Engineer: The target is sarcosine oxidase subunit gamma from an unclassified Mesorhizobium.

Target sequence: MEAGVSLTEIRNFDLVQVMARRGKAADMATAAKGRFGVAAPETPTAVGAADATLIWSGPDQFFVLSKGSKHSTEALAQAFASSASLSDQSHARVLISISGDKVRAMLAKLSSIDLHPDAFPVGAAAATSIDHTSVTLRRGNDRDGLAVFNLLVFATFAESLWHTMLDSAAEYGVVIGHSEEF

Starting minibinder: SMRPVFIQFEDGGRTYPFHLALDEREHDEVSDELRAFARADAADRDERRRAVRRLIALLRRIERRQEAAQ

The two are predicted to dock like this:
Amino acid sequence: MEAGVSLTEIRNFDLVQVMARRGKAADMATAAKGRFGVAAPETPTAVGAADATLIWSGPDQFFVLSKGSKHSTEALAQAFASSASLSDQSHARVLISISGDKVRAMLAKLSSIDLHPDAFPVGAAAATSIDHTSVTLRRGNDRDGLAVFNLLVFATFAESLWHTMLDSAAEYGVVIGHSEEF
Amino acid sequence: SMRPVFIQFEDGGRTYPFHLALDEREHDEVSDELRAFARADAADRDERRRAVRRLIALLRRIERRQEAAQ
Repeated sequence: MEAGVSLTEIRNFDLVQVMARRGKAADMATAAKGRFGVAAPETPTAVGAADATLIWSGPDQFFVLSKGSKHSTEALAQAFASSASLSDQSHARVLISISGDKVRAMLAKLSSIDLHPDAFPVGAAAATSIDHTSVTLRRGNDRDGLAVFNLLVFATFAESLWHTMLDSAAEYGVVIGHSEEF
Repeated sequence: SMRPVFIQFEDGGRTYPFHLALDEREHDEVSDELRAFARADAADRDERRRAVRRLIALLRRIERRQEAAQ
């Protein structure tokens, strides 16, 4: 019988945090709409753009998650120069992919987010807490007919999060693979 | 107390399954080695090879311990 949960670390993504300067949240929102063609999230959600995902990261701030350097701090600097600070978070966060026919059951032990497909469909995202650690959770596309979720977590808490996830997955069984490219 | 787990890892297209009962210290040790295995750089074949060897050695040592206790 196969394990119910699969865990894989994802490498080589670009992640930039965009944080409004004091009094500039509206200007940042305008700049984001101009740059990405979509409104940046103002609630704990994520929004897809052509080559990036915009993920709420707190009041007046969001992540830009992308592949390659199209949305690096250097690439975004002009658009946000007067409205927001940019921080390269690509090496400060770990991205973990979690999948399997028991993935929702495992995650339900750890987070209060309603993960039912009606409430959290493909493309949804949310900020939540797992074991007192802030985590960004995203519902990715299915893989081999199985649900996939992605977690962003501070690198300094990634070891603790692995411990917690393995503990929570124990009754379902867990498969670990080598890291994958974004 | 001992906690049953089912752990698999994949390396080189091969799957290595283990049915273990872990105490808290062993859970920590296994978690650490699984993370080292998961993070081993694909471009650094020596690092990957070492991580796989350490993980297998650890899991088989625990297997032997629990079989001896049965």

Analyst: All structures and binding changes here are computed predictions, unconfirmed by measurement.

Engineer: What is the predicted binding consequence of A42P?

Analyst: Improvement. In this binder loop, alanine only grazes the target's R11, while proline packs against it. A backbone hydrogen bond forms from binder A40 to target S179, and one from binder F37 to target H178 disappears. Proline's rigid ring may steady the loop. This variant becomes the parent for further substitutions.

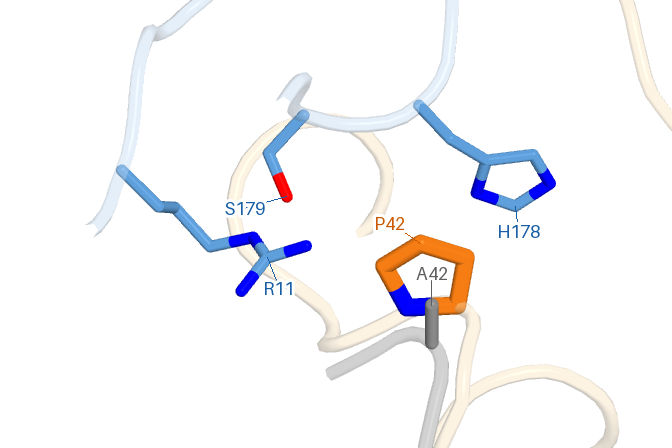
A42P is shown with the old side chain gray, the new one orange, and target residues R11, H178 and S179 blue. These views use one predicted model apiece and draw its polar contacts as dashes; the text follows the consensus of the predictions, so the two can differ.

Engineer: P4V/F37Y/D41S/R48Q: good idea or bad idea for binding?

Analyst: Bad idea; predicted binding drops sharply. Binder positions 4, 37 and 48 keep similar contacts, but serine at loop position 41 loses aspartate's salt bridge to target R11. The binder's R39 also ends up near that positive residue. Poorer charge balance is a plausible cause, though the four substitutions cannot be separated.

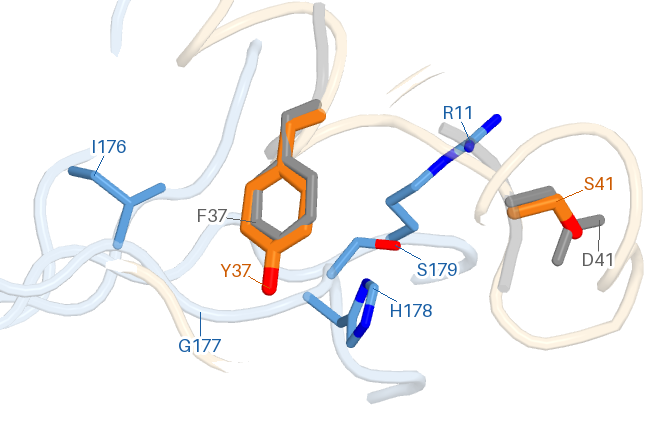
F37Y and D41S are shown with target R11, I176, G177, H178 and S179.

Engineer: What is the expected effect of R3F/F6I/E10K/D11S?

Analyst: It is expected to diminish binding greatly. All four lie on the binder's first strand. Position 3 loses its salt bridge to target D167, and isoleucine at 6 gives up the ring's packing against target M1, E2 and A3. Positions 10 and 11 keep their contacts, although removing their negative charges could also matter.

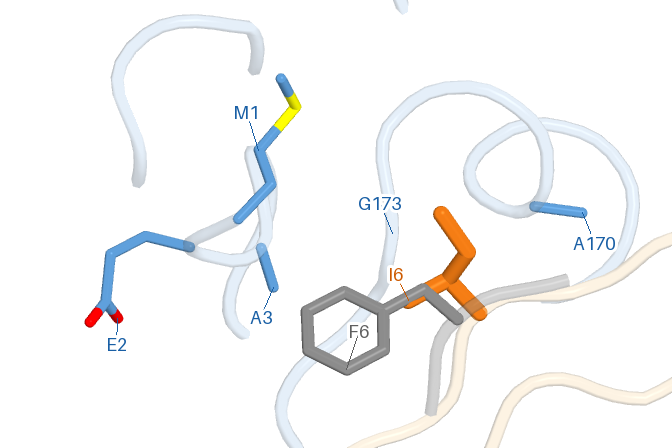
F6I is shown with target M1, E2, A3, A170 and G173.

Engineer: Is binding diminished or enhanced in E10P/R39M/A40Q/R48Y?

Analyst: Greatly diminished, by prediction, and the binder has no reliable placement. In the parent, binder E10 pairs its backbone with target I176, and binder R39 forms a salt bridge with target E9. Proline lacks a backbone amide hydrogen and methionine lacks a charge, so both interactions could suffer.

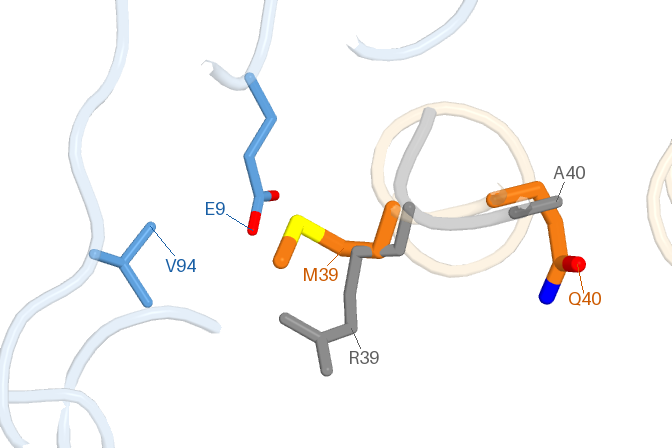
R39M and A40Q are laid onto the parent's pose beside target E9 and V94.

Engineer: Sum up the predicted consequence of Q8S/E10D/D28H/R48N.

Analyst: Decline. The binder's strand keeps its backbone bonds to target V174 and I176, but the shorter aspartate at 10 no longer packs against target V175. Binder position 28 still touches target H163, while 48 trades packing on target H178 for a hydrogen bond. Nearby hydrogen bonds also rearrange, leaving no single clear cause.

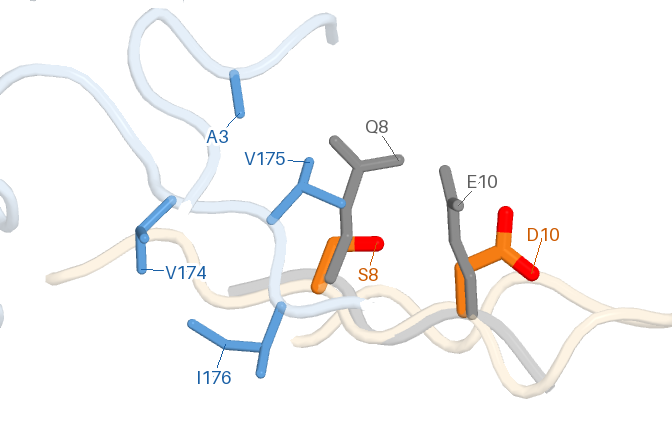
Q8S and E10D are shown with target A3, V174, V175 and I176.

Engineer: Is S31K a good or bad idea for binding?

Analyst: Bad here; modelled binding falls steeply. In the binder's first helix, serine touches target H163 and has a backbone hydrogen bond to target W162. Lysine loses that bond but reaches target L166 and forms a salt bridge with target D167. Binder D28 comes away from target H163. The new contacts look attractive and do not explain so large a loss.

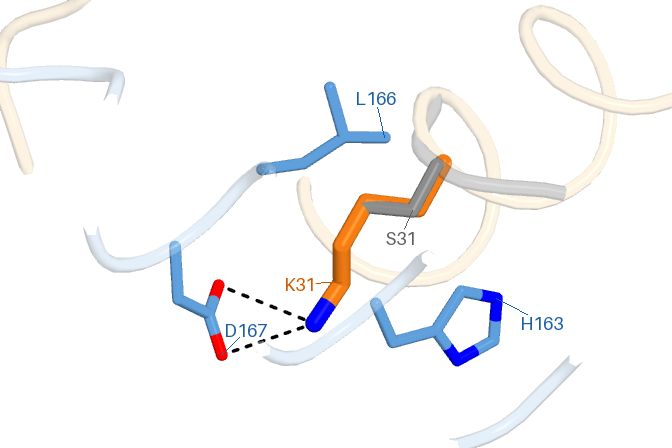
S31K is shown with target H163, L166 and D167.

Engineer: What should I expect from D41Y/R48T?

Analyst: Much weaker predicted binding, with no dependable pose. The parent's D41 pairs with target R11, and its R48, on the second helix, lies against target H178. Tyrosine cannot supply the charge and threonine has far less reach, so either could contribute.

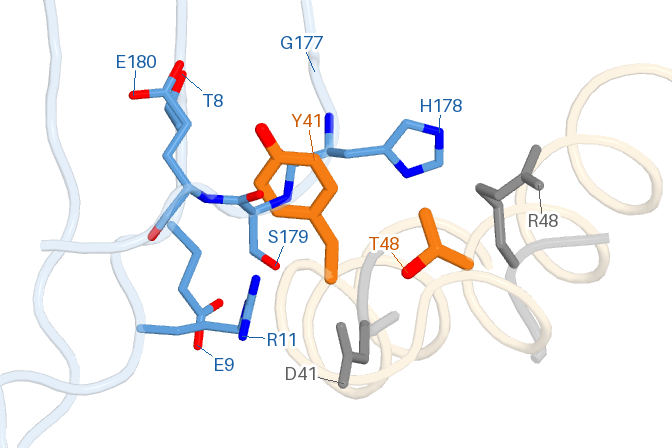
D41Y and R48T are laid onto the parent's pose near target E9, R11, H178 and S179.

Engineer: Does Q8W/F37N/A38N/R39N enhance or diminish binding?

Analyst: It is predicted to diminish it severely, and the bound arrangement is uncertain. In the parent, Q8 rests on target V175, F37 covers target I176 through H178, A38 meets target W162, and R39 pairs with target E9. Three consecutive asparagines probably strip that helix end of both nonpolar packing and a salt bridge, though the bulky tryptophan may contribute too.

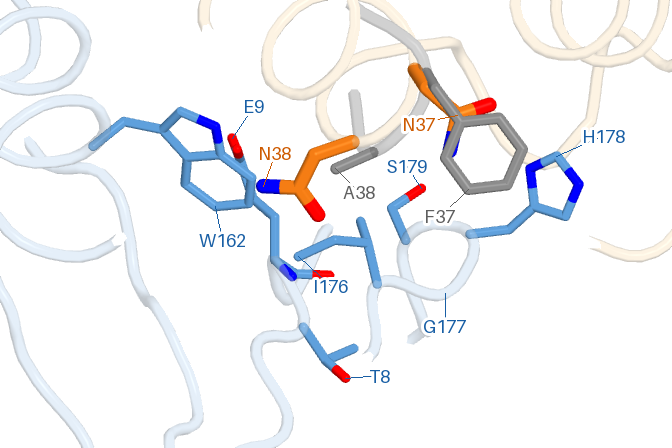
F37N and A38N are laid onto the parent's pose near target W162, I176, G177 and H178.

Engineer: Briefly, what is the prediction for Q8K/E10K/R35N/R39Y?

Analyst: A large decline, again without a trustworthy pose. The parent's R35 and R39 both form salt bridges with target E9. This variant removes both arginines and puts two lysines on the strand beside target V175. Either change might disrupt docking.

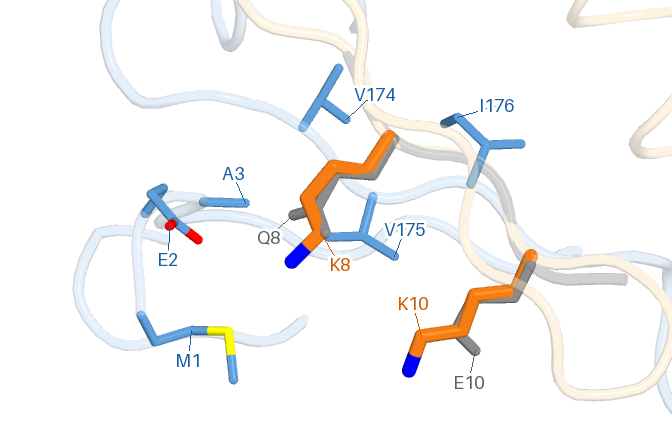
Q8K and E10K are shown with target residues including V174, V175 and I176.

Engineer: V5L/E10I: good idea or bad?

Analyst: Bad; computed binding drops a long way. The parent's V5 packs against target A170, and its E10 lies along target V175 and I176. Nonpolar replacements seem reasonable beside such residues, yet no convincing pose emerges, so the contacts cannot say why they fare poorly.

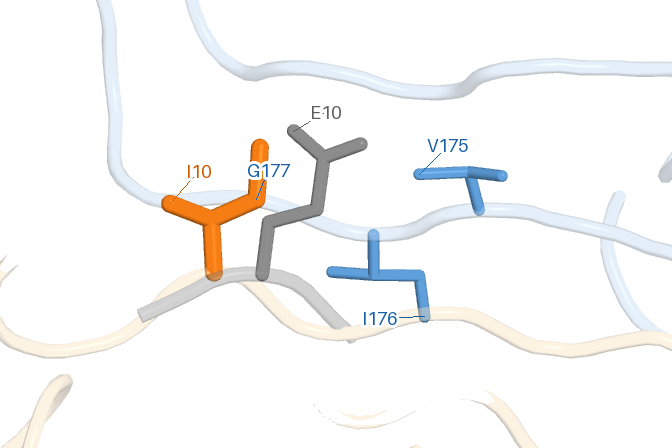
E10I is shown with target V175, I176 and G177.

Engineer: What effect is R3M expected to have?

Analyst: Essentially none. On the binder's first strand, methionine replaces the salt bridge to target D167 with simple packing. That suggests this charge pair is dispensable. The parent still carries only A42P.

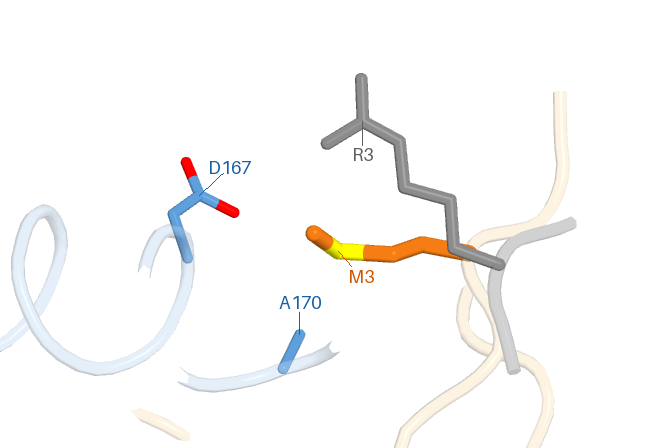
R3M is shown with target D167 and A170.

Engineer: Is binding diminished, enhanced or unchanged in D11K?

Analyst: Greatly diminished in the prediction. The strand's aspartate packs against and hydrogen-bonds to target H178, whereas lysine finds no stable contact. The salt bridge from binder D41 to target R11 also goes, and binder R39 sits near that arginine. A long positive side chain here appears to unsettle neighbouring interactions as well as its own.

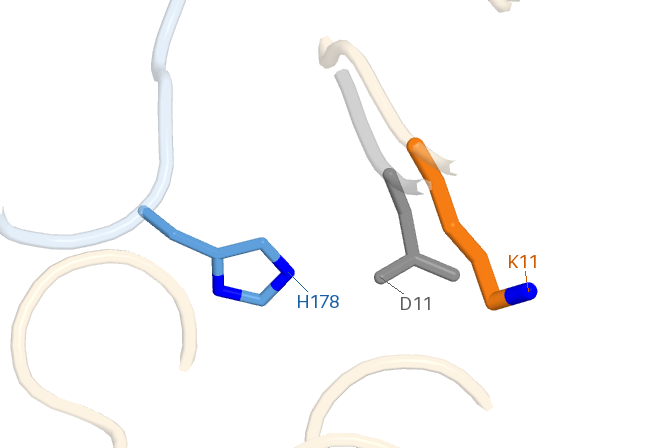
D11K is shown with target H178.

Engineer: Give me a verdict on the predicted consequence of I7Y.

Analyst: Decline. Isoleucine on the first strand only brushes target V174. Tyrosine packs against target L166, A170 and V174 and hydrogen-bonds to the L166 backbone, while binder F6 loses touch with target A3. The larger ring may shift the strand, costing more than its added contacts return.

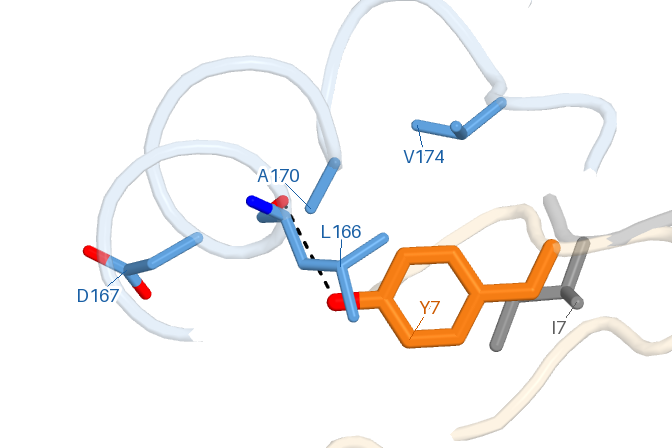
I7Y is shown with target L166, D167, A170 and V174.

Engineer: F6Y/H27F: good or bad for binding?

Analyst: Good; predicted affinity rises greatly. On the first helix, histidine at 27 touches only target D167, while phenylalanine spreads across target H163, L166 and D167. Tyrosine at 6 keeps target E2, A3 and the backbone bond to V174, but loses M1 and G173. Binder E10 shifts its backbone bond from target I176 to H178. Better nonpolar coverage of the target helix may explain the gain, though neither substitution appears alone. This is the new parent.

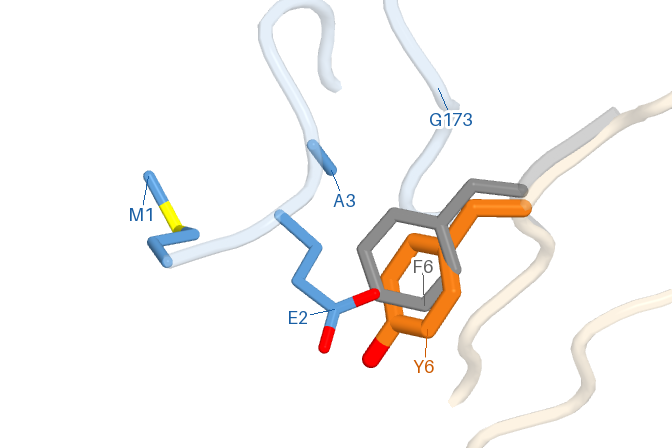
F6Y is shown with target M1, E2, A3 and G173.

Engineer: What is the expected effect of S31K/L58A?

Analyst: Binding is expected to fall sharply. Lysine again forms a salt bridge with target D167, giving up serine's contacts with target W162 and H163. Position 58 on the binder's second helix has no lasting target contact either way. Alanine there might weaken the binder's fold, but S31K alone already fares poorly in the earlier parent.

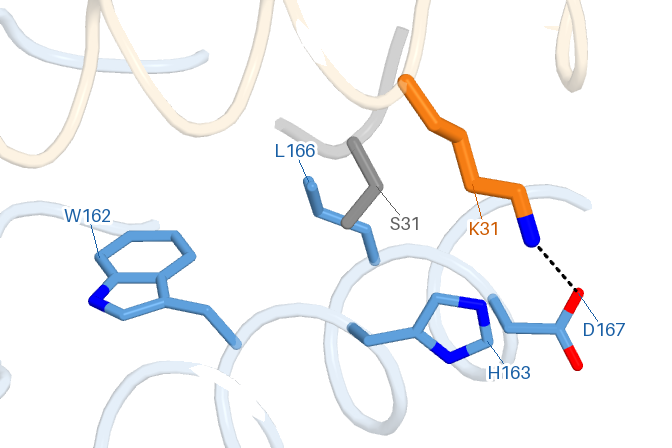
S31K is shown with target W162, H163, L166 and D167.

Engineer: Is binding diminished, enhanced or unchanged in H19D?

Analyst: About unchanged, by prediction. Histidine on the binder's second strand hydrogen-bonds to target E2, while aspartate merely skims target M1. That bond seems to contribute little, and the parent keeps its histidine.

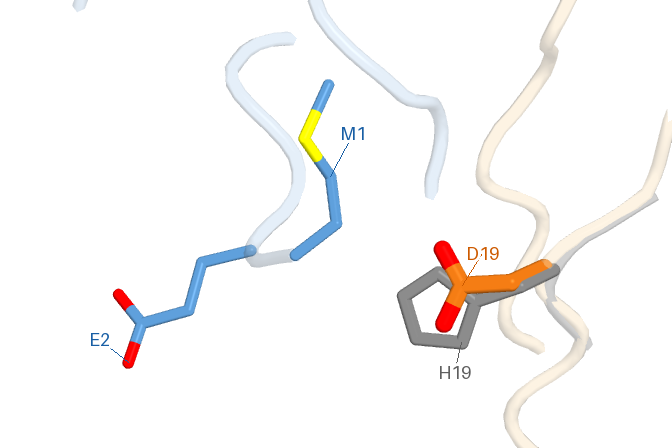
H19D is shown with target M1 and E2.

Engineer: What is predicted for F9V/S31K/R35V/R49E?

Analyst: Improvement. Valine at helix position 35 gives up the salt bridge to target E9 but packs against target E159, W162 and H163. Lysine at 31 lies along target H163 and L166 and pairs with target D167, which binder R3 releases. Binder position 9 still only grazes target I176, and 49 makes no steady contact. All four substitutions enter the parent.

Engineer: Why would S31K fare differently here?

Analyst: Binder positions 31 and 35 are about one helical turn apart, so removing the arginine may relieve crowding or repulsion around the lysine. That is an inference, and the other two substitutions could also matter.

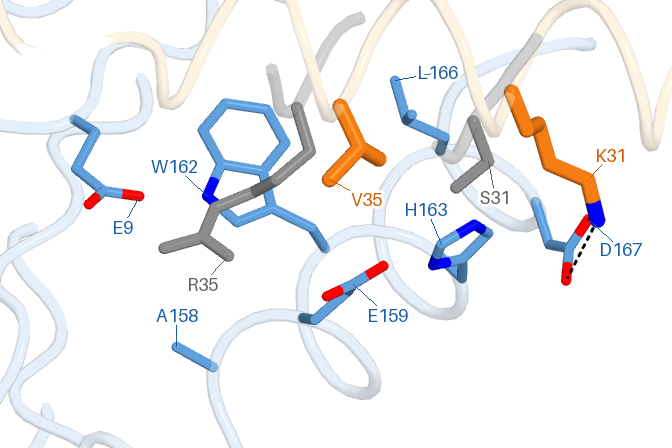
R35V and S31K are shown with target E9, E159, W162, H163, L166 and D167.

Engineer: P42S: good idea or bad idea?

Analyst: Neither, really. Predicted binding holds steady. Serine exchanges proline's packing against target R11 for a backbone hydrogen bond and packing with target S179, plus a hydrogen bond to target E181. The loop seems to have two comparable ways of meeting this polar patch. The parent keeps proline.

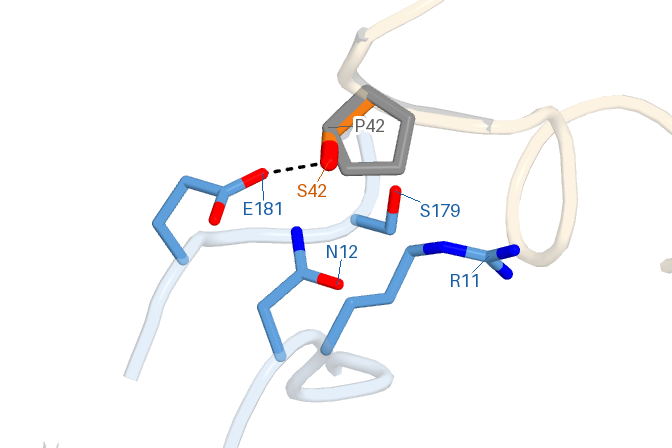
P42S is shown with target R11, N12, S179 and E181.

Engineer: Which design comes out best overall?

Analyst: The one carrying F6Y/F9V/H27F/S31K/R35V/A42P/R49E. It is predicted to bind far better than the starting design, with a confidently modelled interface.

Final sequence: SMRPVYIQVEDGGRTYPFHLALDEREFDEVKDELVAFARADPADRDERERAVRRLIALLRRIERRQEAAQ

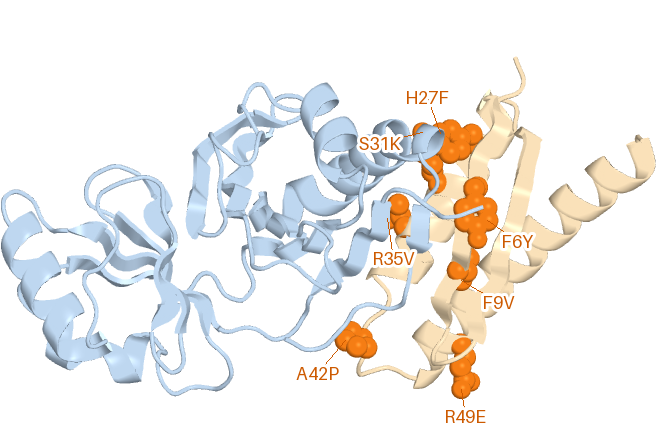
The final complex is shown with the target pale blue, the binder pale orange, and side chains that differ from the start as orange spheres.

Engineer: What does this target want from a binder?

Analyst: The predictions favor a binder strand whose positions 6, 8 and 10 pair through the backbone with target V174 and I176. On that strand, they favor an aromatic ring at 6 against the target's first residues and aspartate at 11 beside target H178.

Along the binder's first helix, the best design covers the target helix with F27, L34, V35 and a small A38, while F37 lies over target I176 through H178. Lysine at 31 pairs with target D167, but is favored only in the combination that includes valine at 35. Further along, the favored designs keep binder R39 for target E9, D41 near target R11 and R48 against target H178, although none of these is changed alone. Proline and serine serve about equally at 42, and positions 3 and 19 tolerate the replacements tried.

The predictions argue against lysine at binder position 11, tyrosine at 7, and lysine at 31 while arginine remains at 35. Every combination that replaces binder E10 also fares worse, with the cause unresolved. An added contact or salt bridge does not guarantee better predicted binding, so each substitution needs judging together with its neighbours.